# Fitting a nanobody to RecO

How can a binder grip a surface that mixes positive charges, oily patches and exposed backbone? Burying a polar group costs it its water, so the fit must be chemical as well as geometric. That is the problem posed by this site on RecO, a DNA repair protein from Bacteroidota.

Target sequence: MLTTNSNHTVNAITLRYLKYGDSSLIVSCYTLQYGLQSYMLKGVLSKGQKKIPRSFFEPLTILELQATENPENRLGFIKEAKVGYPFKSIPYDLNKKSLVFFLSEIIYQVVREEQSSNLLLYNYIYEKIIWLDKNQNVGIFHIKMMLDLTKYIGFYPNISNQKAPYFDLESGCMALIKPEDNYIKDPIKTYWLKILGIEFDEILEIQITKKYKLDILNSVIRYFELHLQQFKPPKSKKVLNEIFKTI

Starting nanobody: QVQLVESGGGSVQPGGSLRLSCVVSGYTSSIDHMGWFRQVPGKGLEWVSGIFVGTGSTYYADSVKGRFTISQDNAKNTVYLQMNSLKPEDTAMYYCAAVGIGGGGEYEYDYWGKGTQVTVSS

Predicted structure:
Amino acid sequence: MLTTNSNHTVNAITLRYLKYGDSSLIVSCYTLQYGLQSYMLKGVLSKGQKKIPRSFFEPLTILELQATENPENRLGFIKEAKVGYPFKSIPYDLNKKSLVFFLSEIIYQVVREEQSSNLLLYNYIYEKIIWLDKNQNVGIFHIKMMLDLTKYIGFYPNISNQKAPYFDLESGCMALIKPEDNYIKDPIKTYWLKILGIEFDEILEIQITKKYKLDILNSVIRYFELHLQQFKPPKSKKVLNEIFKTI
Amino acid sequence: QVQLVESGGGSVQPGGSLRLSCVVSGYTSSIDHMGWFRQVPGKGLEWVSGIFVGTGSTYYADSVKGRFTISQDNAKNTVYLQMNSLKPEDTAMYYCAAVGIGGGGEYEYDYWGKGTQVTVSS
């Protein structure tokens, strides 16, 4: 078999990267064309290698790549990269940077489960990153996004009986009788219902005390733990919590 | 807790072969990919090869490409490094390492074995 040097244009959202060797990276990206892909980028950390800045691979950066692809084994090579959407605020806003780091851990694990491209999921993530860049007072952005992501991975909450006093995190359903473990009740349950019942642009209208934001977030993380196999709580949650305590 | 145990090291003449094994125990479903590293006494740690556990995708350092093959047996939670056409410069302590599915941004190998010695001499 002869190798060919074929390049493709790839629309990519960066998720994480690993240093390997002395000067090289493996970059994991969610891509429009191929879903989750990993790319080798040799020599990017070298003294003389300056074509592609390392900052392009900060979490949730929107890029256009020229890359070789092997979709079946999901490993390719980056030849060129350019900014696909130039951020106006995220790199300069501590709260937004923290949300982006937190969400990159969630998104990686969500898209890893999909195994293939998903146009609707890619467009959702792309659009919400841009929404984050353009908006202020985004304190529940990550909570709304996490709940929305459950639509794409098959465990969107079933809230058809909203009069029930509990939501059972294990079944993903409202419950009339208190479950033994892993449930939520008011006021956390009511906040879930509000967040699930609104369009994304309406999140700025929800009033949540700082005390309850952490409780809501923890319950959503628990919901992911119960429904997404192998799910690991984000390592960046501690940093996110510290930042939001000071607000 | 994830633990990694290497085996299969030993002494071999130039041109010979060895097969290293890395058995993974603990929370093995949380491993995203594995790698092999080596270290010559007095020198830094050198990356050798890696494999993405989910897809089976493999990658190699230029110094071993074509001679070494990384593979996996998911039923045994084991990653292998088949080393052929061994040279004296391949003499080193060999370590396996693993990366978890968590983490974002810059991440690193979270788990390391204690190593197995490979010696290539006549």
């Amino acid at each position: 078999m002869l190798t060919t040097n074929s390049n493709h244009t790839v629309n990519a959202i960066t998720l994480r990267y690993l240093k390997y060797g002395d000067s090289s990276l493996i970059v994991s990206c969610y891509t429009l064309q191929y879903g989750l892909q990993s790319y080798m980028l040799k020599g990017v950390l070298s003294k003389g290698q300056k074509k592609i800045p390392r900052s392009f691979f900060e979490p949730l950066t929107i890029l256009e790549l020229q890359a070789t692809e092997n979709p079946e084994n999901r490993l390719g090579f980056i030849k060129e990269a350019k900014v696909g959407y130039p951020f106006k605020s995220i790199p300069y806003d501590l709260n937004k940077k923290s949300l982006v780091f937190f969400l990159s851990e969630i998104i990686y694990q969500v898209v890893r489960e999909e195994q293939s491209s998903n146009l609707l999921l890619y467009n959702y993530i792309y659009e919400k990153i841009i929404w984050l860049d353009k908006n202020q007072n985004v304190g529940i952005f990550h909570i709304k996004m996490m709940l929305d992501l459950t639509k794409y991975i098959g465990f969107y909450p079933n809230i058809s009986n909203q009069k029930a006093p509990y939501f059972d995190l294990e079944s993903g359903c409202m419950a009339l009788i208190k479950p033994e473990d892993n449930y939520i009740k008011d006021p956390i349950k009511t906040y879930w219902l509000k967040i699930l019942g609104i369009e994304f642009d309406e999140i700025l209208e929800i009033q949540i005390t700082k005390k309850y934001k952490l409780d809501i977030l923890n319950s959503v993380i628990r919901y992911f733990e119960l429904h997404l196999q192998q799910f690991k709580p984000p390592k960046s949650k501690k940093v996110l919590n510290e930042i939001f305590k000071t607000i | 807790q994830v633990q990694l145990v290497e085996s299969g090291g030993g002494s071999v003449q130039p041109g010979g072969s060895l097969r290293l094994s890395c058995v993974v125990s603990g929370y093995t479903s949380s491993i995203d990919h594995m790698g092999w590293f080596r270290q010559v006494p007095g020198k830094g740690l050198e990356w050798v090869s890696g494999i993405f556990v989910g897809t089976g995708s493999t990658y190699y350092a230029d110094s071993v490409k074509g001679r070494f093959t990384i593979s996996q047996d998911n039923a045994k939670n084991t990653v292998y490094l088949q080393m052929n056409s061994l040279k004296p410069e391949d003499t080193a302590m060999y370590y396996c390492a693993a990366v978890g599915i968590g983490g974002g941004g810059e991440y690193e190998y979270d788990y390391w074995g204690k190593g197995t010695q490979v010696t290539v001499s006549s």

Numbering runs sequentially along each chain, with no antibody scheme. All structures and outcomes come from computer predictions, not measurements. Each step makes one substitution in the incumbent, the best nanobody so far.

## I101P

What does proline do at position 101 in the CDR3 loop? I101P scores below the incumbent. Ile101 lies against RecO's Arg112, Gln230 and Lys232, and its backbone hydrogen-bonds to Arg16. The variant cannot be placed reliably, perhaps because proline restricts the loop and offers less reach.

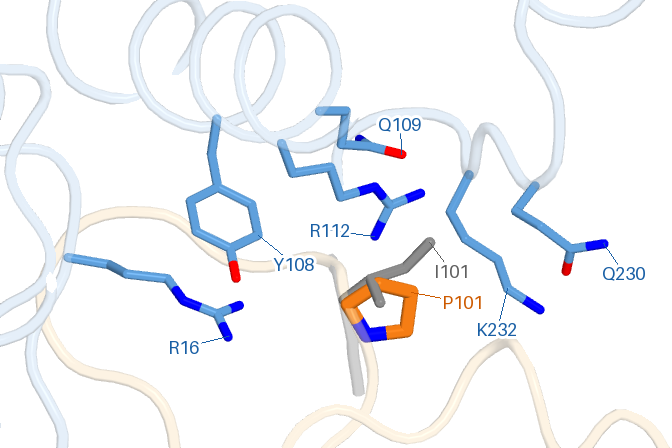
I101P near RecO's Arg16, Arg112, Gln230 and Lys232, with the old side chain gray, the new one orange and target residues blue. These views use one predicted model apiece and draw its polar contacts as dashes; the text follows the consensus of the predictions, so the two can differ.

## H33E

How does glutamate fare in place of CDR1's histidine? H33E is predicted to bind far more weakly. His33 rests on the target's Leu18, and the variant finds no dependable fit. A carboxylate is probably a poor neighbour for that oily side chain.

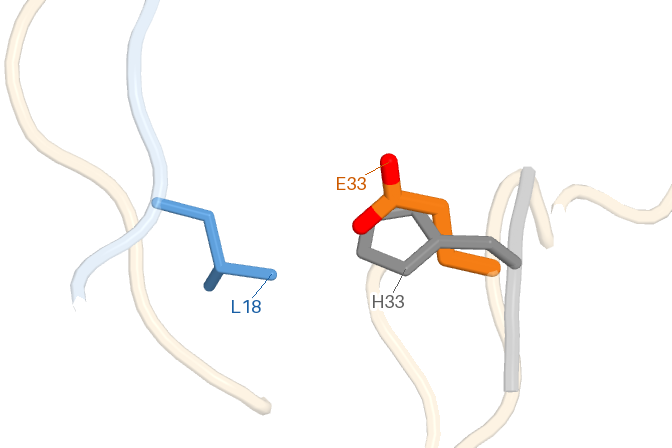
H33E beside RecO's Leu18.

## G103Y

What happens when CDR3 gains a ring at position 103? G103Y scores far below the incumbent. Gly103 hydrogen-bonds through its backbone to RecO's Glu105, whereas the variant's placement is uncertain. The loop may need glycine's small size or flexibility here.

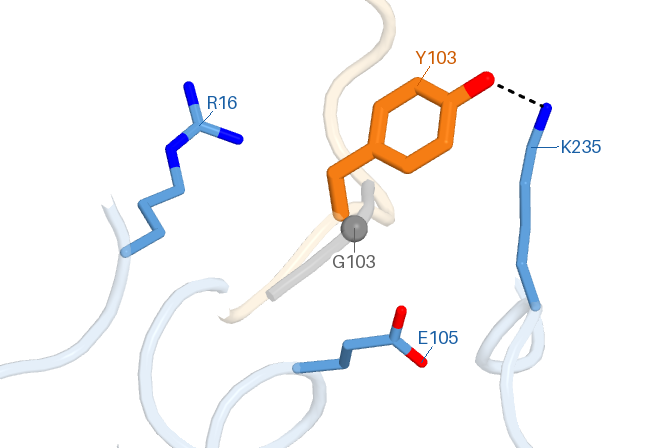
G103Y with RecO's Arg16, Glu105 and Lys235.

## Y107E

Can glutamate stand in for CDR3's Tyr107? With Y107E, predicted binding is much weaker. The tyrosine lies along the target's Arg16, Tyr17 and Leu18, pairing backbones with Tyr17. No reliable complex emerges for glutamate, suggesting that a charge is costly against this strand despite the nearby arginine.

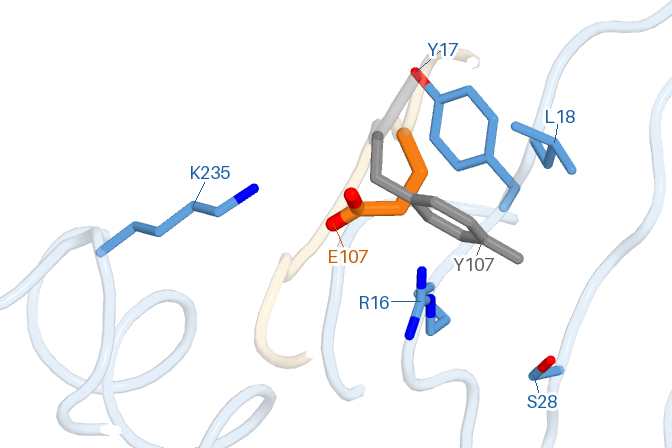
Y107E beside RecO's Arg16, Tyr17 and Leu18.

## E106G

What follows from removing the neighbouring CDR3 side chain? E106G falls far below the incumbent. Glu106 leans on RecO's Tyr17 and forms salt bridges with Lys19 and Arg54. Glycine can supply neither packing nor charge, which plausibly explains why the variant has no convincing fit.

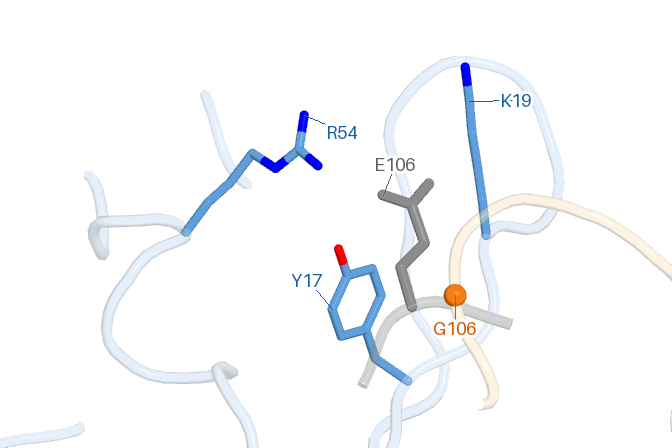
E106G with RecO's Tyr17, Lys19 and Arg54.

## Y107T

How does threonine compare at position 107? Y107T scores above the incumbent and replaces it. Threonine gives up tyrosine's packing against the target's Tyr17 and Leu18, but still touches Arg16, keeps the backbone pairing and adds a hydrogen bond to Tyr17's backbone.

The ring is thus dispensable. A short, neutral hydroxyl side chain seems to suit this strand better than either tyrosine or the longer, charged glutamate.

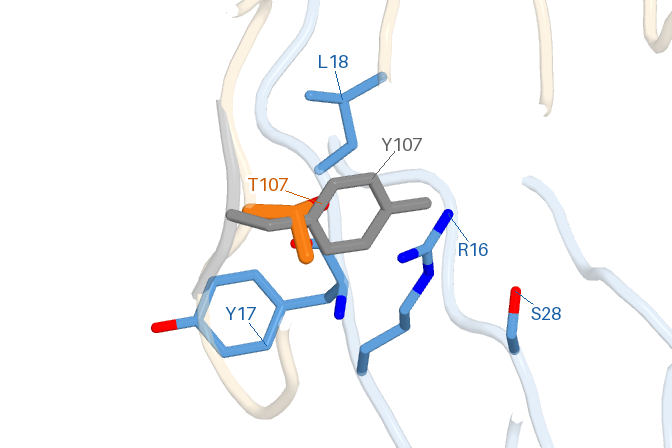
Y107T alongside RecO's Arg16, Tyr17 and Leu18.

## I31V

Does shortening CDR1's Ile31 matter? I31V scores about level with the incumbent, which stays. Isoleucine and valine both merely graze RecO's Arg112, so the missing carbon probably contributes little.

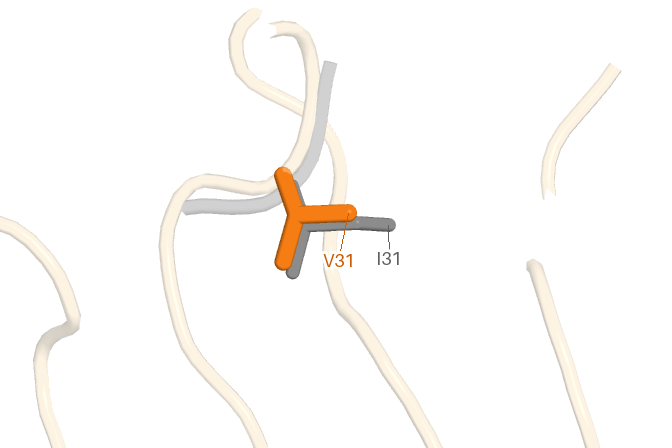
I31V, with no target residue near enough to be drawn.

## G102D

What does an acid do at CDR3 position 102? G102D is predicted to bind more tightly and is carried forward with Y107T. Aspartate keeps glycine's backbone hydrogen bond to RecO's Arg16, settles against Lys232 and Lys235, and forms a salt bridge with Lys232.

Elsewhere, the binder's Ile101 gains contact with the target's Phe231, and its Tyr111 hydrogen-bonds to Lys232. Matching the lysines' positive charge likely helps seat the loop.

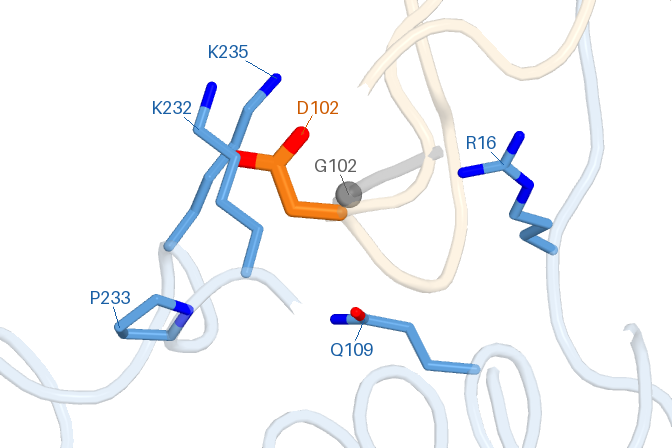
G102D with RecO's Arg16, Lys232 and Lys235.

## G105L

How does leucine fare at CDR3 position 105? G105L scores far below the incumbent. Gly105 pairs with the backbones of RecO's Leu15 and Tyr17, and leucine keeps only the Tyr17 bond. It does nestle among the target's Tyr17, Phe57, Glu58, Pro59 and Phe101, and the binder's Glu106 gains a hydrogen bond to Tyr17.

However, the binder's Asp102 and Gly103 lose their backbone bonds to Arg16, and its Val99 leaves Leu18. The added bulk appears to displace the loop, costing more than the new packing earns.

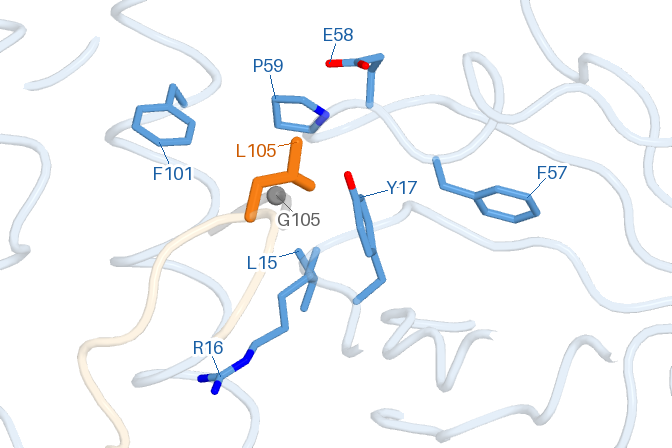
G105L among RecO's Leu15, Arg16, Tyr17, Phe57, Pro59 and Phe101.

## Y59R

What if CDR2's Tyr59 becomes arginine? Y59R is predicted to bind much more weakly. Tyrosine covers the target's Ile26, Met40 and Leu75, while arginine keeps the latter two and trades Ile26 for Tyr20 and Phe77. In CDR3, Ile101 loses touch with RecO's Gln109 and Phe231, and Asp102 loses its backbone bond to Arg16. A flexible cation may sit poorly on this hydrophobic patch.

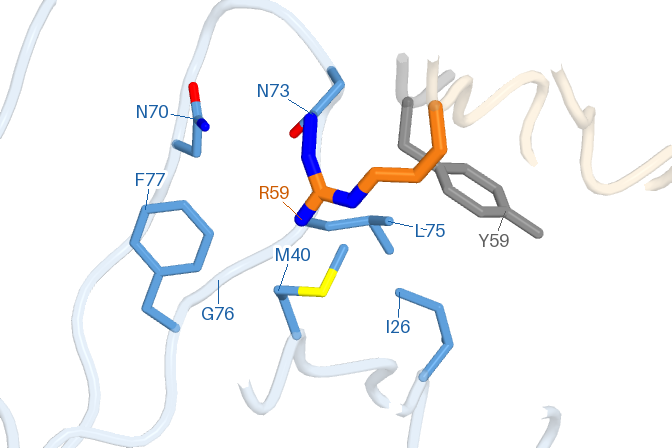
Y59R near RecO's Ile26, Met40, Leu75 and Phe77.

## S57R

And arginine at CDR2 position 57? S57R scores above the incumbent and joins the two retained substitutions. Serine hydrogen-bonds to the backbone of RecO's Asn73. Arginine instead bonds to Arg74's backbone and lies along Asn73 and Leu75, while the binder's Thr58 gains backbone pairing with those two residues. The longer side chain seems to help align CDR2 with this target loop.

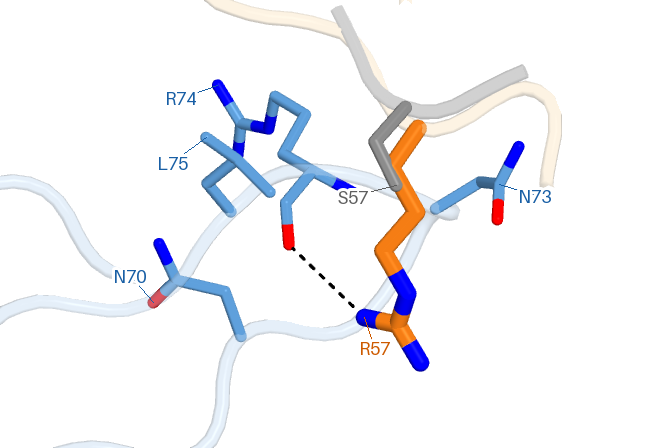
S57R with RecO's Asn73, Arg74 and Leu75.

## Y59F

What changes when Tyr59 sheds its hydroxyl? Y59F lands far below the incumbent. Phenylalanine touches the same target residues: Ile26, Met40 and Leu75. The binder's Thr58 loses its backbone bond to Leu75, while its Arg57 gains a salt bridge with RecO's Glu69.

These shifts do not readily explain so large a drop. Taken with Y59R, the result suggests that neither polarity nor a ring alone reproduces tyrosine's fit.

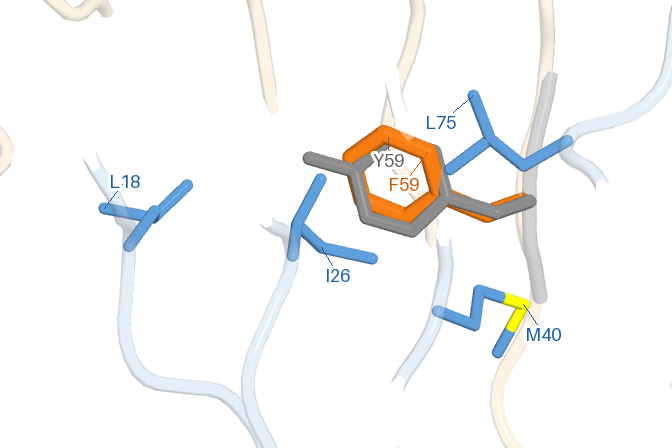
Y59F against RecO's Ile26, Met40 and Leu75.

## R57G

How does glycine compare at position 57? R57G is predicted to bind more weakly. Glycine only brushes RecO's Asn73 and Leu75, arginine's bond to Arg74 disappears, and the binder's Thr58 no longer pairs with Leu75.

The binder's Tyr59 gains contact with the target's Tyr20, and Ile101 a backbone bond to Arg16, but these apparently do not compensate. As with serine, a small residue seems to give CDR2 less support.

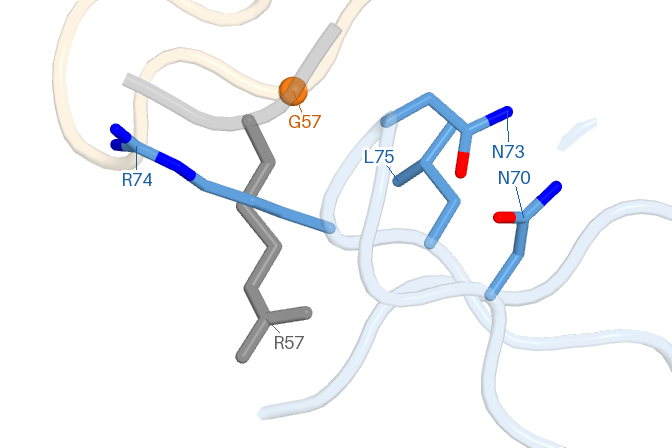
R57G near RecO's Asn73, Arg74 and Leu75.

## D32L

What does leucine do in place of CDR1's aspartate? D32L scores well below the incumbent, a large drop. Asp32 forms salt bridges with RecO's Arg16 and Arg112, and both touches and hydrogen-bonds to Tyr108. The variant cannot be positioned with confidence, probably because leucine deprives these polar groups of their partner.

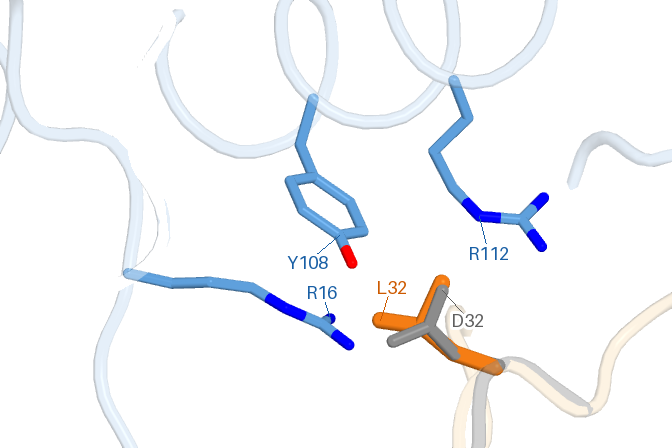
D32L laid onto the earlier design's pose, with RecO's Arg16, Tyr108 and Arg112.

## G56N

Does asparagine make a difference at CDR2 position 56? G56N leaves predicted binding essentially unchanged, and the incumbent stands. Both residues hydrogen-bond to RecO's Asn73 through their backbone, so the new side chain appears to add little.

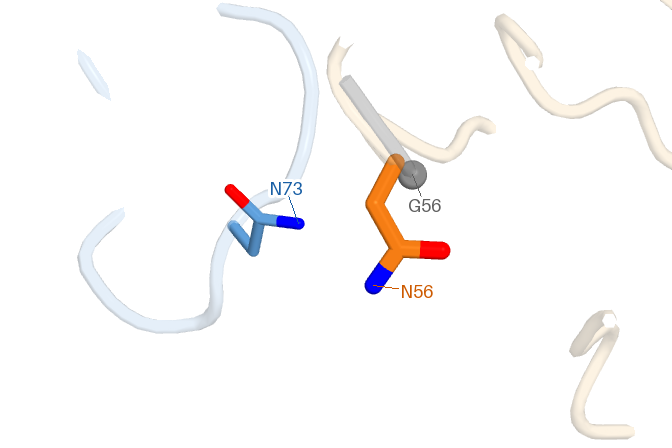
G56N beside RecO's Asn73.

## The resulting design

The best design combines Y107T, G102D and S57R. It scores far above the starting nanobody, and its interface is predicted with confidence.

Final sequence: QVQLVESGGGSVQPGGSLRLSCVVSGYTSSIDHMGWFRQVPGKGLEWVSGIFVGTGRTYYADSVKGRFTISQDNAKNTVYLQMNSLKPEDTAMYYCAAVGIDGGGETEYDYWGKGTQVTVSS

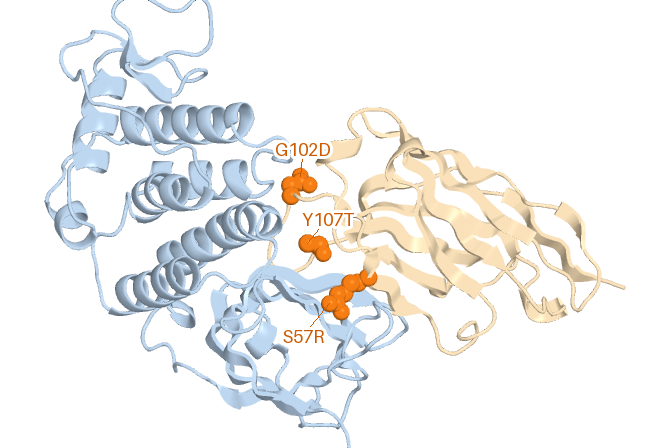
The whole final complex, with RecO pale blue, the nanobody pale orange and the side chains of Y107T, G102D and S57R as orange spheres.

## What RecO wants from a binder

The predictions favor acids facing RecO's basic residues: the binder's Asp32 at Arg16 and Arg112, Asp102 at Lys232, and Glu106 at Lys19. Along the target's Leu15–Tyr17 strand, they favor close backbone pairing, with glycine at binder position 105 and a small, neutral threonine at 107. The rest of that loop fares best with Ile101 for packing and glycine at 103.

In CDR2, the preference is for tyrosine at 59, over RecO's Ile26, Met40 and Leu75, and a long arginine at 57, along the Asn73–Leu75 loop. Binder positions 31 and 56 tolerate the modest changes tried.

The predictions argue against proline at 101, bulk at 103 or 105, glutamate at 33 or 107, and glycine at 57. They also disfavor removing the acids at 32 and 106, or replacing Tyr59 even with phenylalanine.